A phenylalanine at the end of a helix was the landmark of this binding site, offering a broad aromatic face with a tyrosine and several aliphatic side chains nearby. It belonged to the target, a DUF6848 domain-containing protein from Treponema, and the binder was a helical minibinder of 68 residues. All structures and binding effects described here were computed with a model rather than measured.

Target sequence: MTLEKAKIEELKTKYPQGIFEGAIDFTTTENTTEQVEFIYRKPVIADMESYSKAAQKNPITANLNLIQSLIVHPEPAPIITQLRDYPAAYSRFVDDVISPFFGANVAVRSRKL

Starting binder sequence: SRFLTDEQVEQLRYLLIFVYVQKTGRSVTPDVDDDLDAMAEEAAERIADPDDARDYALELLREKYIDN

Structure prediction before any mutation:
């Protein structure tokens, strides 16, 4: 999906800390590859607080709520529905979009005995 | 006294919560929440460099909840 430059400038004004463009490919049950394109923002402290509260009950809900709050275009609800229906796309979204904001790709040293 | 600011400790606590969820898949019960807060506070009390404090706190988390 190609987003108009005027809409991008509107979103940059609304989110001065920055917006990012992302795309996730996923394979449907019929082995067709579909692409979901979106614009997202950085999480702020309020998002992290909301995440921690949701994570007390349900970690999947916590992740989906965070994703829904970060997507600023297009409307997040259809994307959330697809992530619920396609676990591989959900995992890719968490790993590629969410985890970098928390530095979760920083190595936690592990040793197998 | 501690080296990190309150804001740095809060951010570290949220990082520990996020990593706990991603690595364990478990809910953050009140007991786990208290443990993660204590890990963030311990790192903040012992280590002046924020990146080193983060690595220290992440190692505490891994030893207690991930590598068991």
């Amino acid at each position: 999906m190609t987003l108009e430059k005027a809409k991008i400038e509107e979103l940059k004004t609304k989110y001065p800390q920055g917006i990012f463009e992302g795309a996730i490919d996923f394979t449907t049950t019929e082995n067709t590859t579909e692409q979901v394109e979106f614009i997202y923002r950085k999480p702020v402290i309020a998002d992290m607080e909301s995440y921690s509260k949701a994570a007390q009950k349900n970690p999947i809900t916590a992740n989906l709520n965070l994703i829904q709050s970060l997507i600023v275009h297009p409307e997040p609800a259809p994307i959330i529905t697809q992530l619920r229906d396609y676990p591989a796309a959900y995992s890719r979204f968490v790993d590629d979009v969410i985890s970098p904001f928390f530095g979760a790709n920083v190595a936690v040293r592990s040793r197998k005995l | 006294s501690r080296f990190l600011t309150d804001e740095q400790v809060e951010q570290l606590r949220y990082l520990l919560i996020f990593v706990y969820v991603q690595k364990t898949g478990r809910s953050v019960t009140p007991d786990v929440d208290d443990d993660l807060d204590a890990m963030a506070e311990e790192a903040a009390e012992r280590i002046a460099d924020p990146d080193d404090a983060r690595d220290y706190a992440l190692e505490l988390l891994r030893e207690k909840y991930i590598d068991n």

That phenylalanine was target F102, and the binder's first helix lay alongside it. Binder L15 touched its ring, while binder F18 sat among target Y51, I98, S99, F102 and A104. Binder Y14 covered target M48, E49 and S52, and binder Q22 formed hydrogen bonds with target Y51 and N63. In the loop that followed, binder V28 made a backbone hydrogen bond with target A55. Every substitution below was made in the binder, and each mutant was built on and compared with the reference, meaning the best design up to that point.

The first mutant, E10D/Y14R/L15E/F18H, was flagged for a drop in predicted affinity. It could not be placed on the target with confidence. Binder E10 had only grazed target I45, but Y14, L15 and F18 had supplied much of the nonpolar contact, and all three became charged or more polar. Burying such groups costs favorable interactions with water, a plausible reason for the loss, although no single substitution could be blamed.

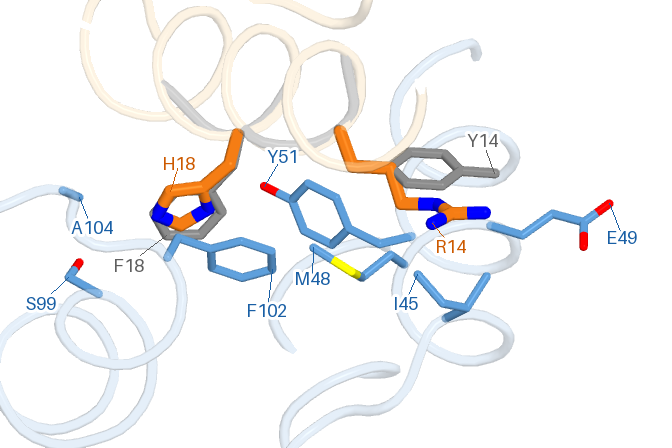
F18H and Y14R laid onto the reference pose near target M48, E49, Y51 and F102, with old side chains in gray, new ones in orange and target residues in blue. Only one of the repeated predictions is pictured each time, with dashes for its possible hydrogen bonds; a bond that most other predictions lack is treated as absent in the text.

As for Y14K/E59W, the binder was predicted to hold the target more loosely. Again no reliable pose emerged. Binder E59 had been at the fringe, just reaching target R109, whereas Y14 had rested on target M48, E49 and S52. A lysine might in principle pair with the glutamate, but it lacks the flat surface of a ring. The lost tyrosine was the likelier cause, though the tryptophan was not tested separately.

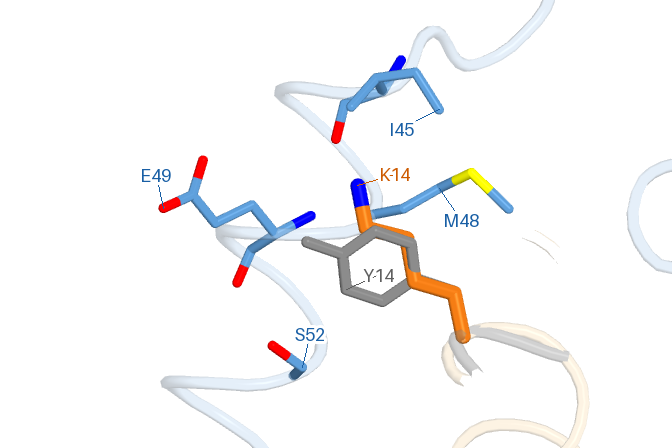
Y14K laid onto the reference pose beside target I45, M48, E49 and S52.

Next, F18A lowered predicted binding. Alanine kept only a methyl group where the ring had reached target Y51, I98, S99, F102 and A104, and the model no longer settled on a pose. This single change suggested that the starting design leaned on that ring to fill the space between the target's aromatic residues.

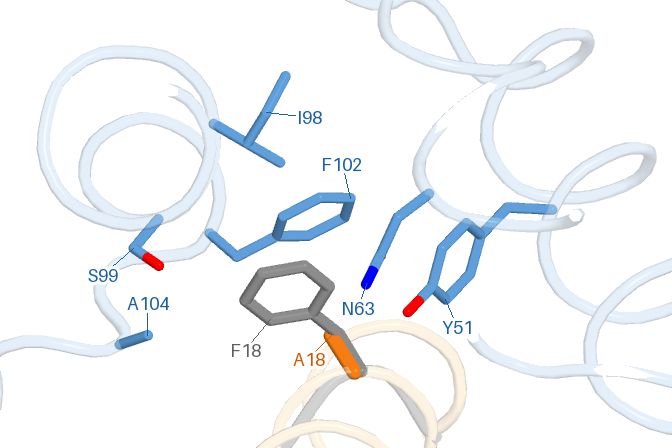
F18A laid onto the reference pose among target Y51, I98, S99 and F102.

In the presence of Q11N, modelled binding appeared unaffected. The shorter amide brushed target I45 just as the longer one had. Binder F18 lost touch with target A104 and binder R62 with target V108, apparently at little cost.

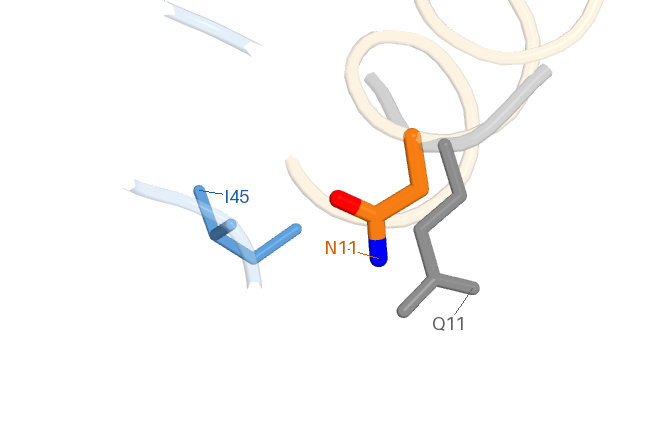
Q11N next to target I45.

With E59K, the complex was expected to stay about as stable as before. The glutamate's slight contact with target R109 disappeared, as did the same two contacts with target A104 and V108. Tolerance of a full charge reversal implied that binder position 59 contributed little.

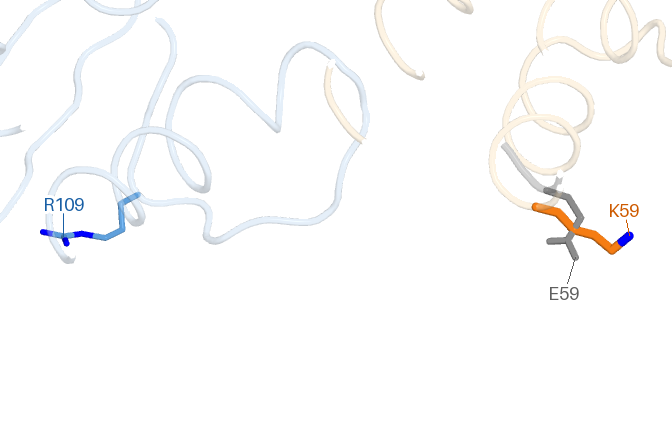
E59K and target R109.

For Q11K/F18Y/R54K/R62Q, the affinity prediction came back flat. Binder Y18 kept the phenylalanine's contacts and added hydrogen bonds to the side chain of target S99 and the backbone of target V94 and S99. Binder K11 leaned on target I45, K54 skimmed target G103, and Q62 retreated from target V108. Binder L15 also reached target A104, while I17 left target Y51. New hydrogen bonds need not bring a net gain, because they often replace bonds to water, and here the substitutions may also have offset one another.

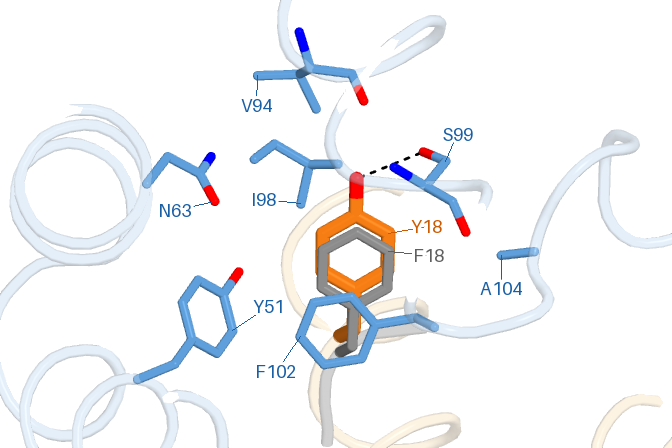
F18Y among target Y51, V94, I98, S99 and F102.

Turning to V28L, the binder was predicted to grip the target more tightly. Valine had touched only target A55, while the longer leucine spread across target S52, A55 and Q56 and kept the backbone hydrogen bond. The pose shifted, bringing binder F18 onto target M48 and away from A104. Binder S27 lost its hydrogen bond to the backbone of target K57, and binder R62 left target V108. Wider coverage of the target helix probably outweighed these losses, and V28L became the reference.

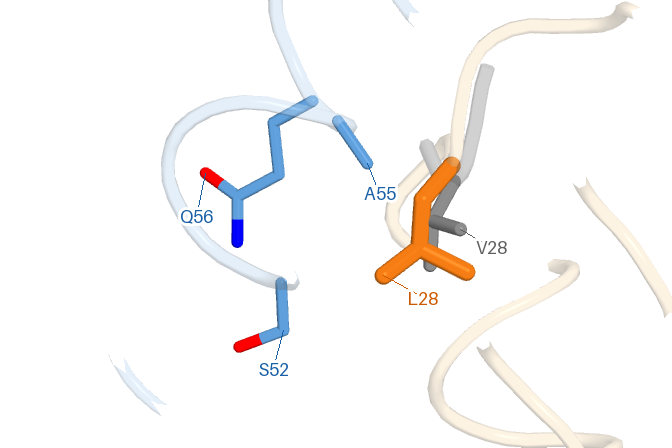
V28L against target S52, A55 and Q56.

The combination L15Y/G25N/V32E/D33Y lowered predicted binding sharply. No dependable pose remained. Binder L15 had rested on target F102, G25 and D33 had lightly touched target P59 and Q56 respectively, and V32 had made no lasting contact. Replacing a loop glycine or putting charge in place of a valine can disturb a binder's own shape, but the contacts did not identify a cause.

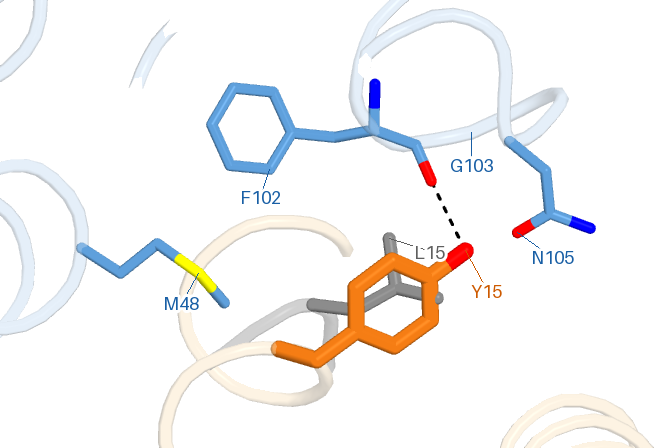
L15Y near target M48, F102, G103 and N105.

With Y14N/F18L present, modelled binding appeared greatly diminished. In the reference, binder Y14 covered target I45, M48 and E49, and binder F18 met target M48, Y51, I98 and F102. Shrinking both rings at once presumably removed too much fitted surface, and the binder's position became uncertain.

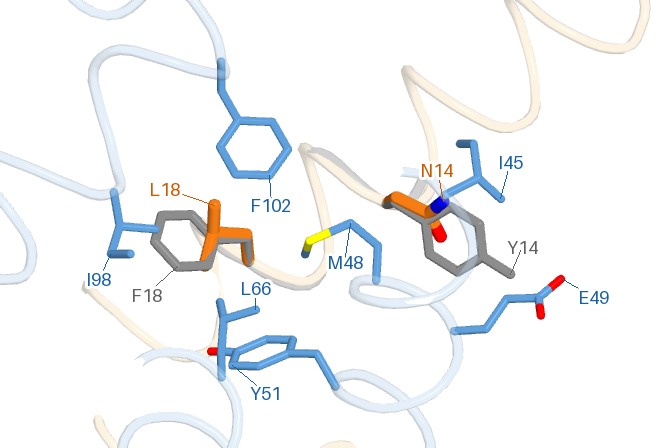
F18L and Y14N laid onto the reference pose near target I45, M48, Y51, I98 and F102.

Owing to Q22V, the predicted complex weakened. The glutamine had hydrogen-bonded to target Y51 and N63, and the mutant gave no trustworthy pose. Valine is short and has no polar side-chain atoms, so it probably neither kept those bonds nor reached far enough to compensate by packing.

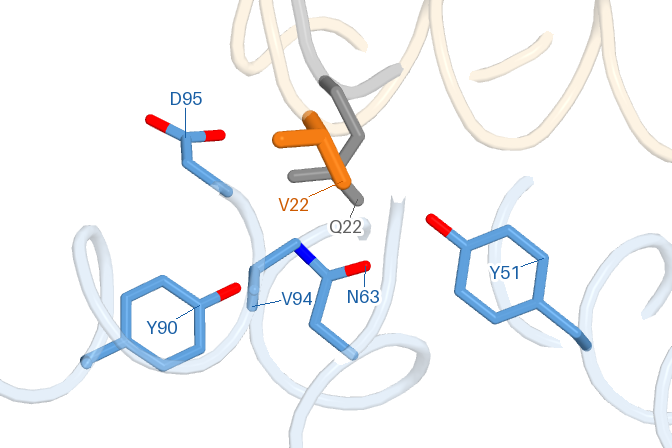
Q22V near target Y51, N63, V94 and D95.

For E10L/S27A, the predicted affinity went up. Binder E10 had sat close to target E49, where like charges repel; leucine removed that charge and lightly touched target I45. Binder S27, by then only skirting target A55, Q56, K57 and P59, became an alanine that rested on the proline ring. Either relief of repulsion or better nonpolar contact could have explained the gain, and both substitutions passed into the reference.

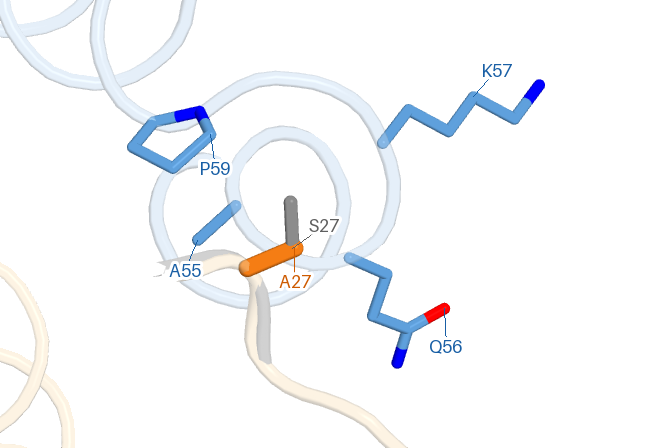
S27A beside target A55, Q56, K57 and P59.

When F18A was tried on this new reference, the binder was predicted to hold on far more loosely. A pose survived, but where the ring had met target Y51, I98, S99 and F102, alanine reached only F102. Binder I17 also lost target Y51. The likely problem was a gap that nothing else moved in to fill.

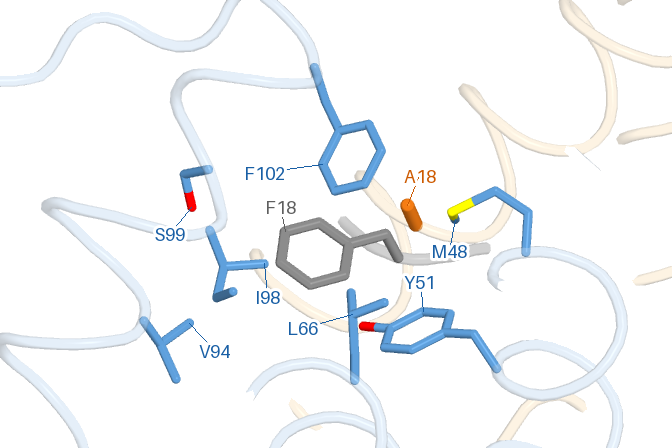
F18A facing target M48, Y51, I98, S99 and F102.

The pair V21A/Q22K reduced predicted binding. Binder A21 kept target P59 but lost the valine's contact with target Y51. Binder K22 still lay against target V94 and formed a salt bridge with target D95, yet gave up the hydrogen bonds to target Y51 and N63. As the pose shifted, binder Y14 reached target F102 and L15 reached target A104, while A27 slipped off target P59. The new charge pair evidently did not make up for the combined losses.

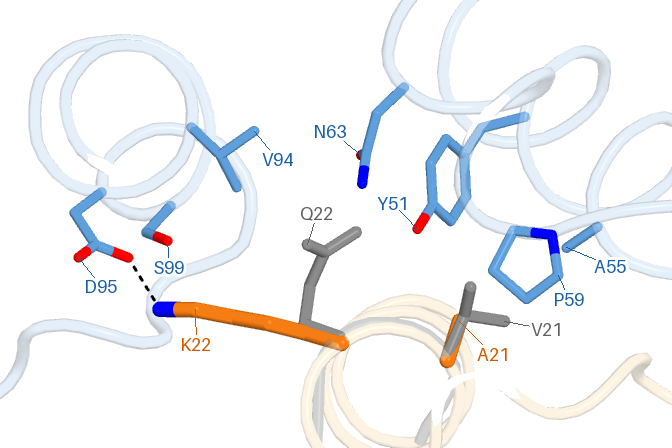
Q22K and V21A near target Y51, P59, N63, V94 and D95.

In the presence of L15Y alone, modelled binding appeared diminished. The tyrosine kept the leucine's contact with target F102 and added target V106, so the contacts offered no clear explanation. Touching more of the target was not enough to make a better fit.

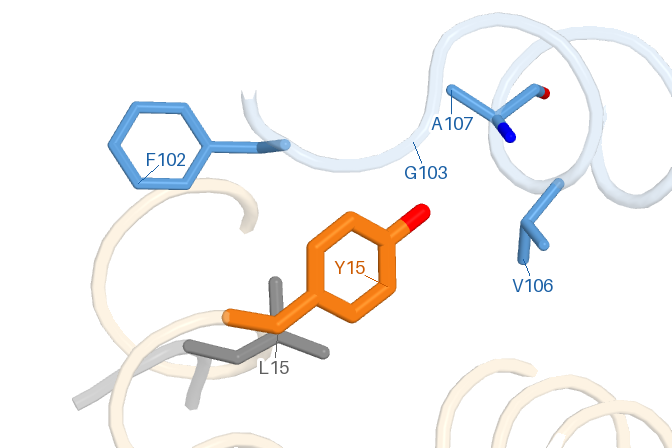
L15Y beside target F102, G103, V106 and A107.

As a result of R54H, the complex was expected to weaken. The arginine, in the binder's third helix, had had no persistent partner on the target, and the histidine only grazed target F102 and N105. Such faint contacts did not account for the decline.

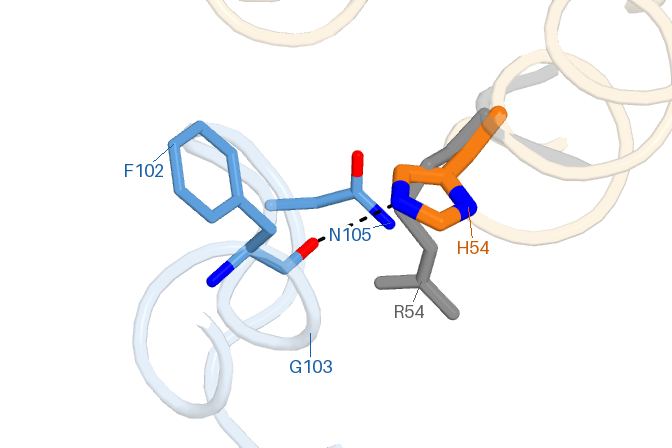
R54H near target F102, G103 and N105.

For Q11L/L15Y/F18A/R54H, the prediction showed a large rise in affinity. The binder settled into a shifted pose, with A18 touching both target Y51 and F102 and Y15 lying on F102. Binder H54 now hydrogen-bonded to the backbone of target F102, and binder V19 joined the packing around its ring. Binder V21 gained target A55 and Q22 gained a hydrogen bond to target S99, although I17 lost target Y51. Binder L11 made no stable contact where glutamine had brushed target I45.

Three of these substitutions had each lowered predicted binding on this very reference, so their effects were not additive. One reading was that the small residue at position 18 let the helix reseat, while Y15 and H54 supported the new arrangement around target F102. Q11L was never tested alone, and its share remained unknown. All four were carried into the reference.

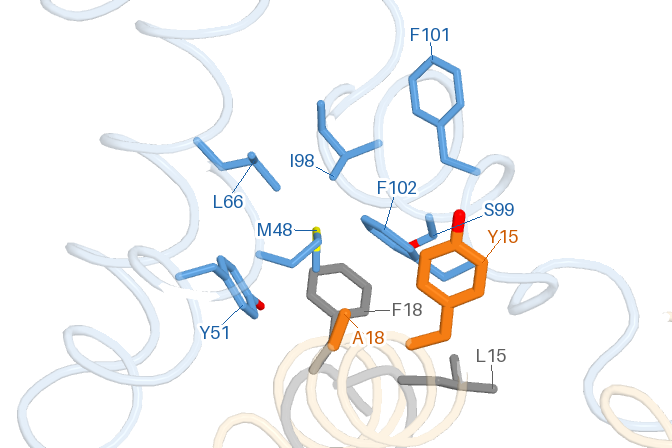
F18A and L15Y near target M48, Y51, I98, F101 and F102.

In the case of Q22I, the binder was predicted to hold the target about as well as the reference did. Isoleucine lost the hydrogen bonds to target Y51, N63 and S99 but kept the packing against target V94 and F102. Nonpolar contact seemed able to stand in for polar bonds in this pose, although the smaller valine had fared worse in an earlier background. The reference kept its glutamine.

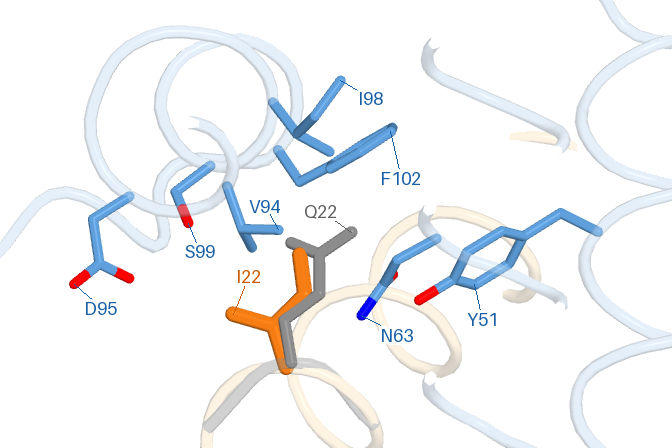
Q22I among target Y51, N63, V94, S99 and F102.

The best design overall therefore carried E10L/Q11L/L15Y/F18A/S27A/V28L/R54H. Its predicted binding was far better than that of the starting design, and its interface was modelled with confidence.

Final binder sequence: SRFLTDEQVLLLRYYLIAVYVQKTGRALTPDVDDDLDAMAEEAAERIADPDDAHDYALELLREKYIDN

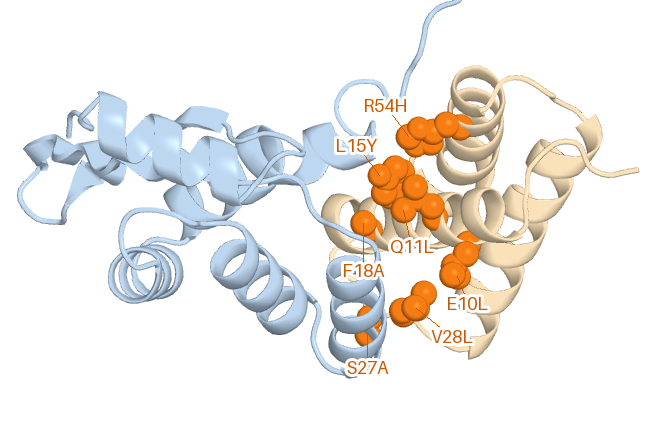
The whole final complex, with the target in pale blue, the binder in pale orange and the side chains that differ from the start as orange spheres.

The predictions favored a binder that packed closely around target F102 and Y51. A ring at binder position 18, phenylalanine or tyrosine, served in the starting pose. The best arrangement instead combined A18 with Y15 and H54, in a design that also carried L11, with V19 completing the packing. That set was favored as a unit, whereas A18, Y15 or H54 introduced singly was a change to avoid.

Along the target helix running from I45 to Q56, the predictions favored keeping the aromatic Y14 on the binder, since every mutant that replaced it declined, though always alongside other changes. They also favored leucine at binder position 28, with its backbone bond to target A55 intact, and the pairing of an uncharged residue at position 10, near target E49, with alanine at position 27, against target P59. Binder position 22 suited a glutamine bonding to target Y51, N63 and S99 or, in the final pose, an isoleucine against target V94 and F102. Valine there was disfavored where it was tried, as were the mutants that put charged side chains on the central contact face.